# Editing a minibinder against a polyhydroxyalkanoic acid system protein

The target was a polyhydroxyalkanoic acid system protein from Gammaproteobacteria.

Target sequence: MIRGRLMSHIQIRRHHNMDEVHLRTMTEELGQKLKAKFGGEYHLEENIVHYTYHSADAKVSFNETTVSVDVKLGLLMMAFKGMIESEVNNYLDEHVT

Starting binder: DPGLTPEERRIYRLATNLVVLGIKMGLSANDAHRTLARHVRRALREPEEMEDEGDEEEREYDRLVARVHRVFARRFRTGEGRRAIERLAAQ

In silico complex, binder last:
């Protein structure tokens, strides 16, 4: 079958002053919005949203000080790496305080 | 223009969905197509560094992408593919 390797990695970290409930709400809403807008699948763990869409995997997680976004992209998804990174930064700018 | 294999049709559908993604992120259909096309041509000229085994599988995937890209680009230029993409993006 088609074998796509994840060839690139976007890593973004942001300091936050938000409590756990606010962060969990934010990450749950993000998973819902991504699925609604683009499709794919997501699942939630306590402090983590995992999102998969075709040949891309994204992980959004948080701890007491930091929100972290890690994205791995396959060959074709790499075409939009810059746009994806910009969209992630814009989302964090709007929602992380 | 030869028919695509089932595997090549999956790659074609992925390429279509990625151009639709570009449109949903704010690009025109032409700009989204050019973004994908530029990257594919670049990637096929200068392959990424391999991390583990599977050199023949990676070359086979690259050959499938190259074949699909030619068909995808042609249909986009003639308007058939672009209209299909624009219809999908409007849903």

Nothing was measured in a lab: every structure and outcome here was a computed prediction.

## Round 1: leucine 18 to phenylalanine, leucine 21 to lysine

On the binder's first helix, Leu18 rested against target Leu76, Met77 and Phe80, and Leu21 against target Phe38. Relative to the starting design, the first reference, this variant was predicted to bind far worse and was dropped.

It could not be placed reliably on the target. Extra bulk or a charge among hydrophobic residues could each have been responsible.

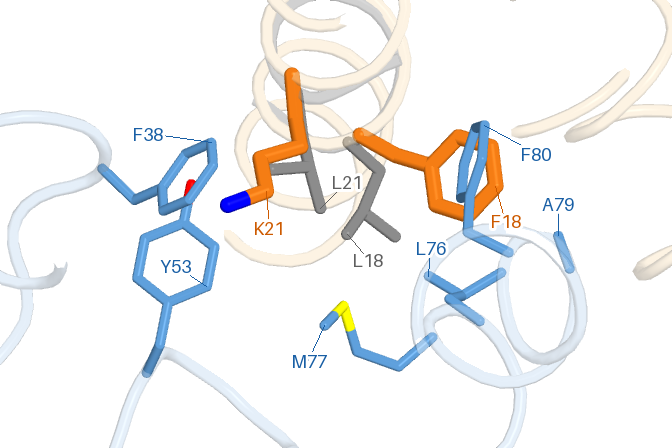
Leucine 18 to phenylalanine and leucine 21 to lysine, overlaid on the earlier pose, with old side chains gray, new ones orange and target residues, including Phe38, Leu76 and Phe80, blue. Only one of the repeated predictions is pictured each time, with dashes for its possible hydrogen bonds; the text follows the consensus of the predictions, so the two can differ.

## Round 2: leucine 21 to phenylalanine, methionine 50 to glutamate

Binder Leu21 touched only target Phe38, while Met50, in a binder loop, had no lasting partner. The model suggested much higher affinity, and this became the reference.

Phe21 reached target Phe38, Tyr53, Met77, Phe80 and Ile84, while Glu50 stayed unengaged. The ring probably filled a hydrophobic pocket more completely, though the edits were not tested separately.

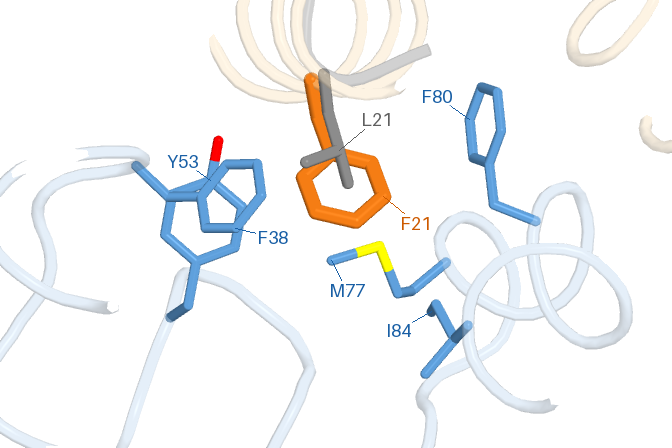
Leucine 21 to phenylalanine, with target Phe38, Tyr53, Met77, Phe80 and Ile84.

## Round 3: glutamate 7 to asparagine, tyrosine 61 to histidine

In the reference, first-helix Glu7 had no regular partner, and third-helix Tyr61 leaned on target Leu75. Introducing the pair was expected to lower binding, so it was set aside.

Neither replacement held a contact. The smaller, more polar histidine may have covered target Leu75 less well.

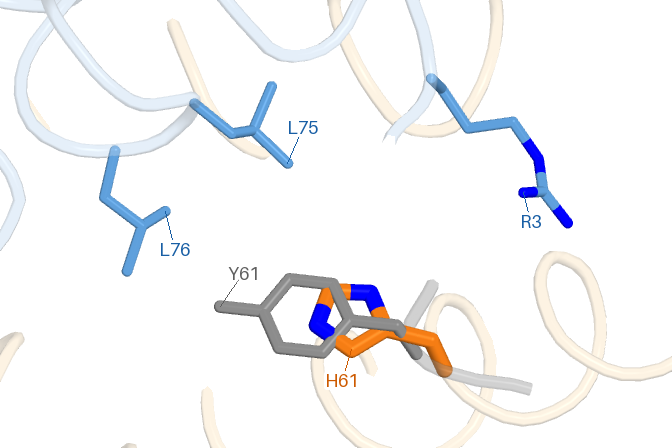
Tyrosine 61 to histidine, with target Arg3, Leu75 and Leu76.

## Round 4: phenylalanine 21 to valine, glutamate 57 to lysine

Binder Phe21 occupied the pocket, while third-helix Glu57 was unengaged. In simulations, the variant bound far less favorably than the reference and was rejected.

Val21 kept target Phe38 and Tyr53 but lost Met77, Phe80 and Ile84. Binder Lys57 found no partner, so an underfilled pocket was the likelier cause.

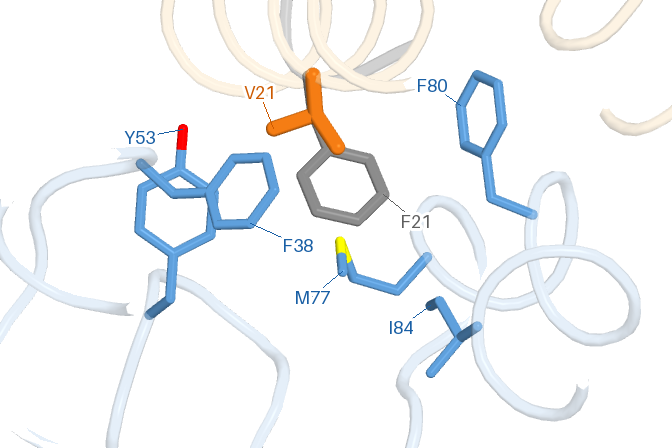
Phenylalanine 21 to valine, with target Phe38, Tyr53 and Phe80.

## Round 5: threonine 35 to methionine, glutamate 58 to glutamine

The binder's second-helix Thr35 met target Ala79 and Phe80, and its third-helix Glu58 met target Arg5. With both edits in place, predicted binding was about the same, and the reference stood.

Met35 touched target Phe80 and Met83, while Gln58 hydrogen-bonded to the target backbone at Arg5 and Leu6. The exchange was apparently an even one.

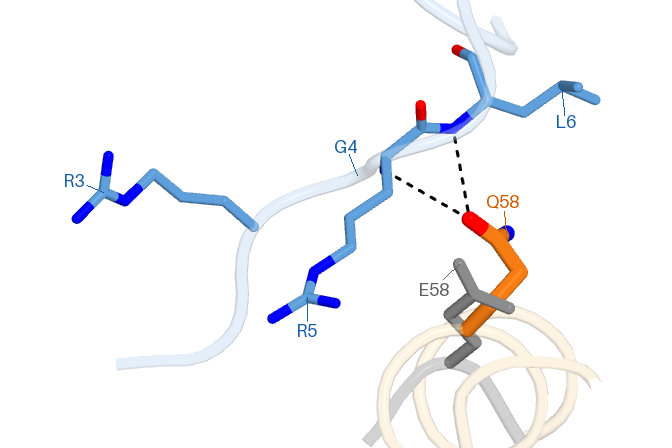
Glutamate 58 to glutamine, with target Arg5 and Leu6.

## Round 6: glycine 54 to glutamate

Gly54, in the binder's third helix, made no persistent contact. Relative to the reference, the variant was predicted to bind similarly and was not kept. Glutamate found no partner either, which probably explained the result.

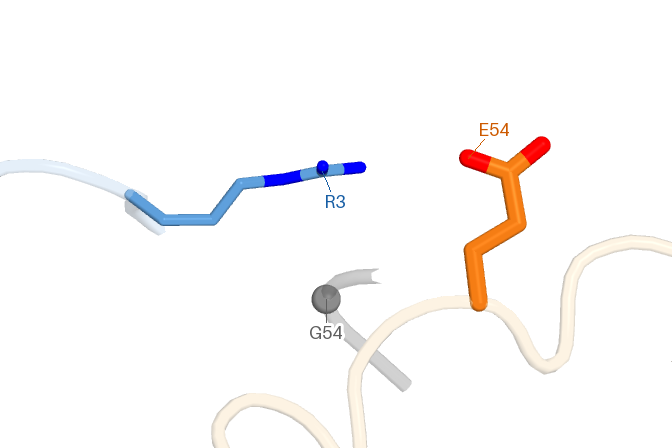
Glycine 54 to glutamate, with target Arg3 and the old binder overlaid on the new pose.

## Round 7: methionine 25 to leucine, tyrosine 61 to leucine

The binder's first-helix Met25 lay against target Phe38, Met83 and Glu87, and its Tyr61 against target Leu75. The model suggested lower affinity, so neither edit was retained.

Leu25 traded target Glu87 for Phe80, and binder Leu61 lost hold of target Leu75. Shorter reach at either position may have been the cost.

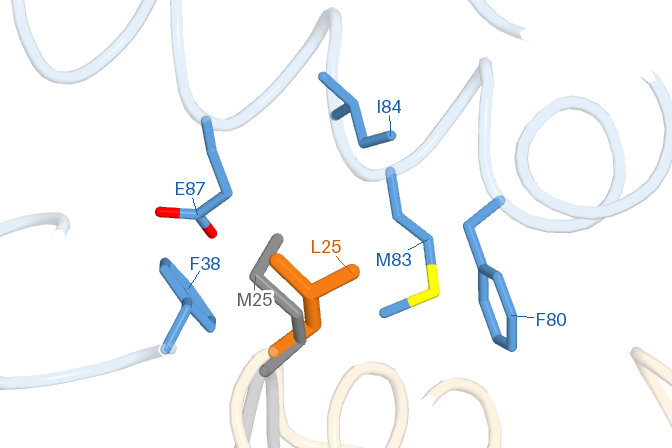
Methionine 25 to leucine, with target Phe38, Phe80, Met83 and Glu87.

## Round 8: lysine 24 to glutamine, glutamate 48 to isoleucine

The binder's first-helix Lys24 touched target Phe38 and hydrogen-bonded to the backbone of target Lys37. Binder loop residue Glu48 formed a salt bridge with target Arg5. Introducing these edits was expected to weaken binding, and they were dropped.

Gln24 still bonded to target Lys37, but Ile48 only grazed target Gly4 and Arg5. The binder shifted, and its Phe21 left target Tyr53. Losing the salt bridge or lysine's packing may have unsettled the fit.

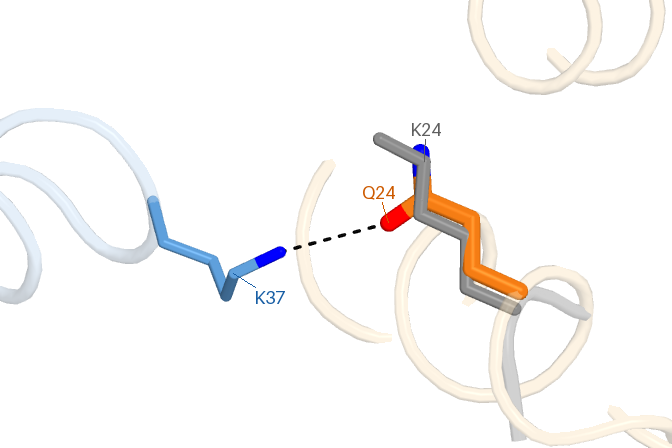
Lysine 24 to glutamine, with target Lys37 and the old binder overlaid on the new pose.

## Round 9: histidine 39 to valine, tyrosine 61 to aspartate

The binder's second-helix His39 touched target Met78 and Ala79 and hydrogen-bonded to the backbone of target Leu75, the residue binder Tyr61 leaned on. In simulations, the variant bound far less favorably and was discarded.

Val39 kept only target Ala79, and Asp61 merely brushed the target's first residues. Both edits withdrew contact from target Leu75, plausibly loosening that patch.

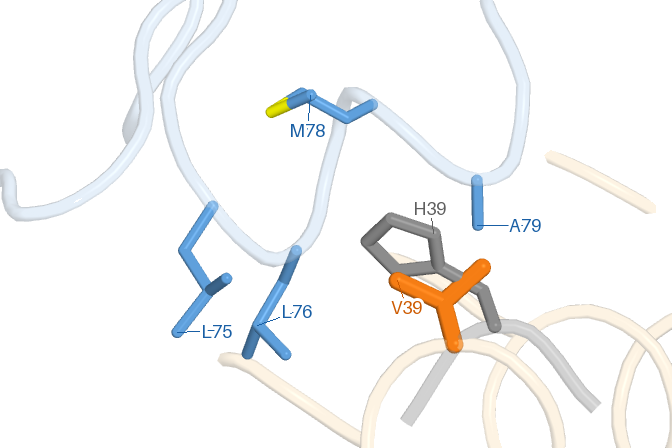
Histidine 39 to valine, with target Leu75, Met78 and Ala79.

## Round 10: histidine 39 to tyrosine

Binder His39, with its contacts to target Leu75, Met78 and Ala79, was now edited alone. With tyrosine in place, predicted binding was about the same, and histidine stayed.

Tyr39 lost the hydrogen bond but covered target Leu76, Met78 and Ala79. That bond seemed dispensable when a ring supplied enough packing.

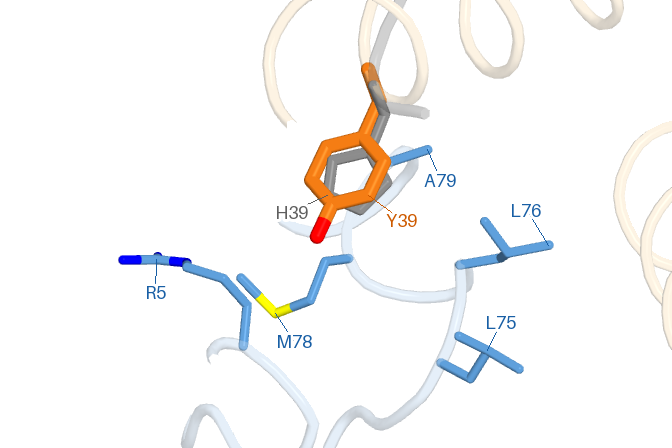
Histidine 39 to tyrosine, with target Leu76, Met78 and Ala79.

## Round 11: leucine 18 to alanine

Binder Leu18 sat against target Leu76 and Met77. Relative to the reference, the alanine variant was predicted to bind better, and it took over that role.

Ala18 touched only target Leu76. Elsewhere, binder Asn17 gained a hydrogen bond to target His54 and binder Leu27 reached target Phe80, although binder Leu14 lost packing. A smaller side chain may have let its neighbors settle more comfortably.

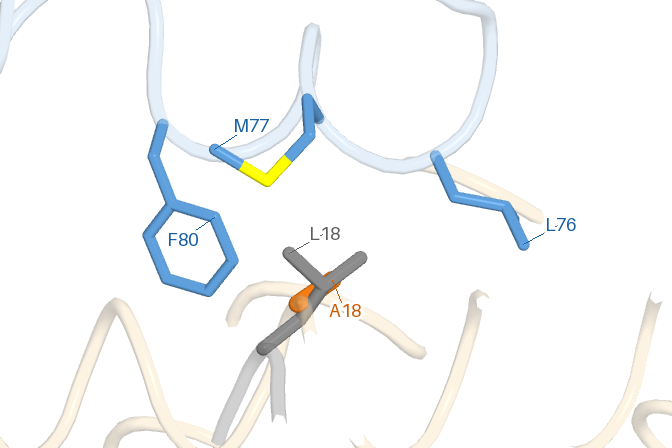
Leucine 18 to alanine, with target Leu76, Met77 and Phe80.

## Round 12: phenylalanine 21 to tyrosine, valine 65 to isoleucine

Binder Phe21 filled the pocket, and third-helix Val65 touched target Leu75. The model suggested affinity stayed about where it was, so the reference held.

Both replacements kept the same partners, implying that the pocket accepted either aromatic ring.

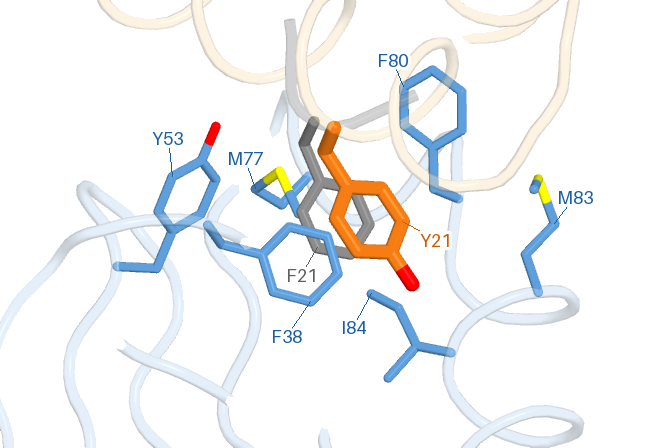
Phenylalanine 21 to tyrosine, with target Phe38, Tyr53 and Phe80.

## Round 13: leucine 14 to asparagine

The binder's first-helix Leu14 now only skimmed target His54, Ser55 and Leu76. Introducing asparagine was expected to leave binding intact, and it was not adopted.

Asn14 lightly brushed target Ser55 and Leu76, so there was probably little packing to lose.

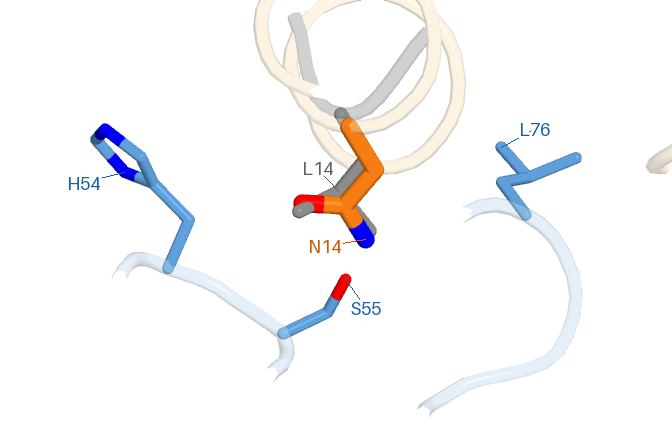
Leucine 14 to asparagine, with target His54, Ser55 and Leu76.

## Round 14: glutamate 57 to arginine

Binder Glu57 had no consistent target partner. In simulations, the variant bound about as favorably as the reference, which remained. Arginine was equally unengaged, suggesting that charge mattered little here.

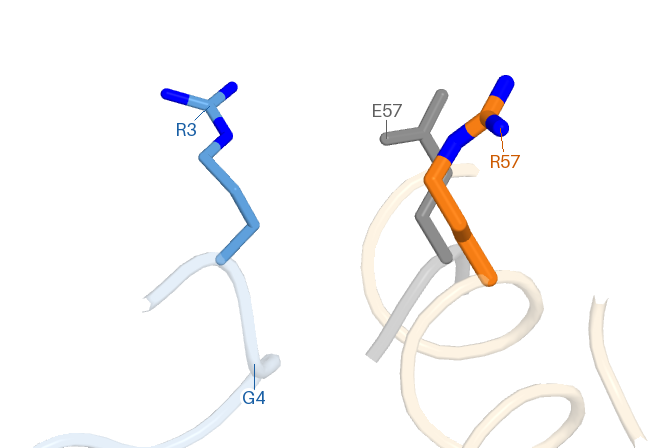
Glutamate 57 to arginine, with target Arg3 and Gly4.

## Round 15: tyrosine 61 to asparagine, aspartate 62 to asparagine

In this reference, Tyr61 lay along target Arg3, Gly4 and Arg5, while neighboring binder Asp62 grazed target Gly4 and Leu75. With both asparagines in place, predicted binding was about the same, and neither was kept.

Each only brushed target Leu75. Binder Tyr61 had already moved off that leucine, perhaps making it easier to replace than before.

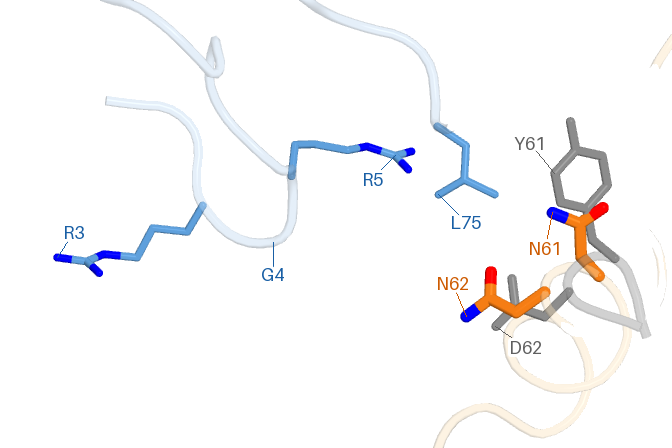
Tyrosine 61 and aspartate 62 to asparagine, with target Arg3, Arg5 and Leu75.

## Round 16: asparagine 17 to tyrosine, aspartate 62 to isoleucine

The binder's first-helix Asn17 touched and hydrogen-bonded to target His54, and its backbone bonded to target Tyr53. Binder Asp62 made only glancing contact. Relative to the reference, the pair was predicted to bind better, and both were carried forward.

Tyr17 kept the backbone bond and rested against target Tyr53 and His54. Binder Ile62 met target Arg5 and Leu6, and binder Glu58 and Tyr61 also reached that leucine. Added packing at either site could have explained the gain.

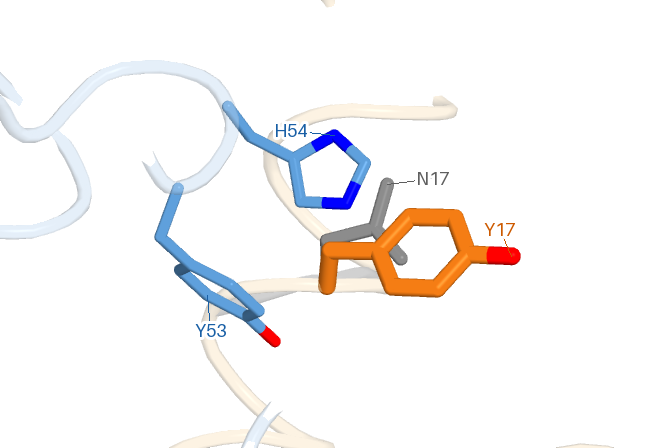
Asparagine 17 to tyrosine, with target Tyr53 and His54.

## Round 17: leucine 14 to threonine

In the new reference, Leu14 contacted target His54 and Ser55. The model suggested essentially unchanged affinity, so leucine stayed.

Thr14 picked up target Leu76 as binder Ala18 released it, probably a balanced trade.

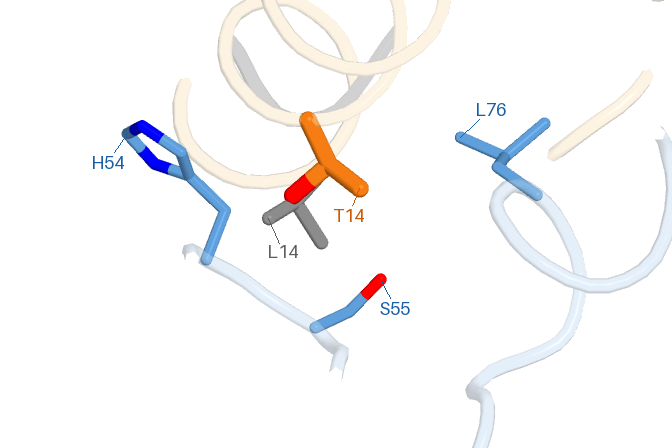
Leucine 14 to threonine, with target His54, Ser55 and Leu76.

## Round 18: alanine 15 to isoleucine, glutamate 46 to arginine

The binder's first-helix Ala15 scarcely reached target Leu76, and the backbone of its loop residue Glu46 hydrogen-bonded to target Arg5. Introducing both edits was expected to leave binding about level, and the reference stood.

Ile15 settled against target Leu76, while Arg46 pressed against the similarly charged target Arg5. Added packing may have been offset by repulsion or by contacts lost elsewhere.

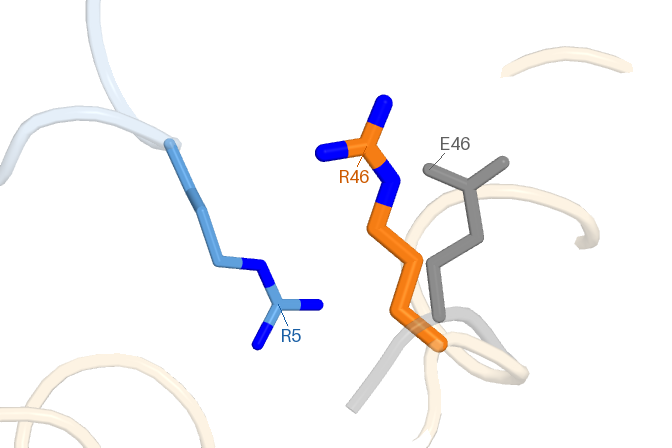
Glutamate 46 to arginine, with target Arg5.

## The final design

The best design came from round 16 and was predicted to bind far better than the start. It carried asparagine 17 to tyrosine, leucine 18 to alanine, leucine 21 to phenylalanine, methionine 50 to glutamate and aspartate 62 to isoleucine.

Final binder: DPGLTPEERRIYRLATYAVVFGIKMGLSANDAHRTLARHVRRALREPEEEEDEGDEEEREYIRLVARVHRVFARRFRTGEGRRAIERLAAQ

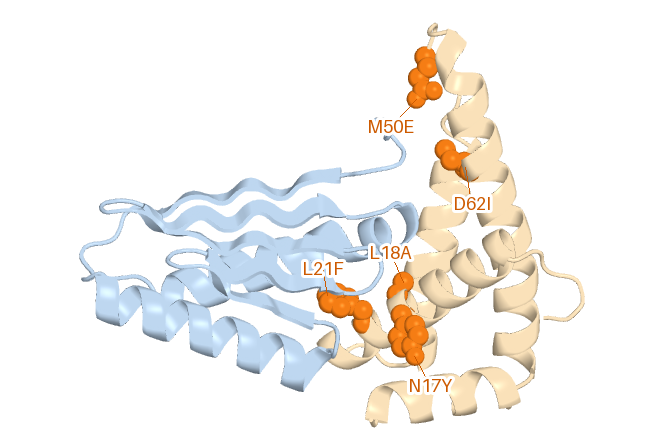
The final complex, with the target pale blue, the binder pale orange and side chains that differ from the start as orange spheres.

## What this target wanted

Above all, the predictions favored an aromatic ring at binder position 21, in the pocket formed by target Phe38, Tyr53, Met77, Phe80 and Ile84. They also favored a small residue at binder position 18 and, as a pair, tyrosine at 17 and isoleucine at 62.

On less certain evidence from paired edits, they favored keeping the binder's long Lys24 and Met25 beside target Phe38, a ring at 39, an acidic residue at 48, and tyrosine at 61 when it covered target Leu75. Binder positions 14, 54 and 57 tolerated change.

The binder edits to avoid, each tested only alongside another, were lysine or valine at 21, phenylalanine at 18, valine at 39 and aspartate at 61.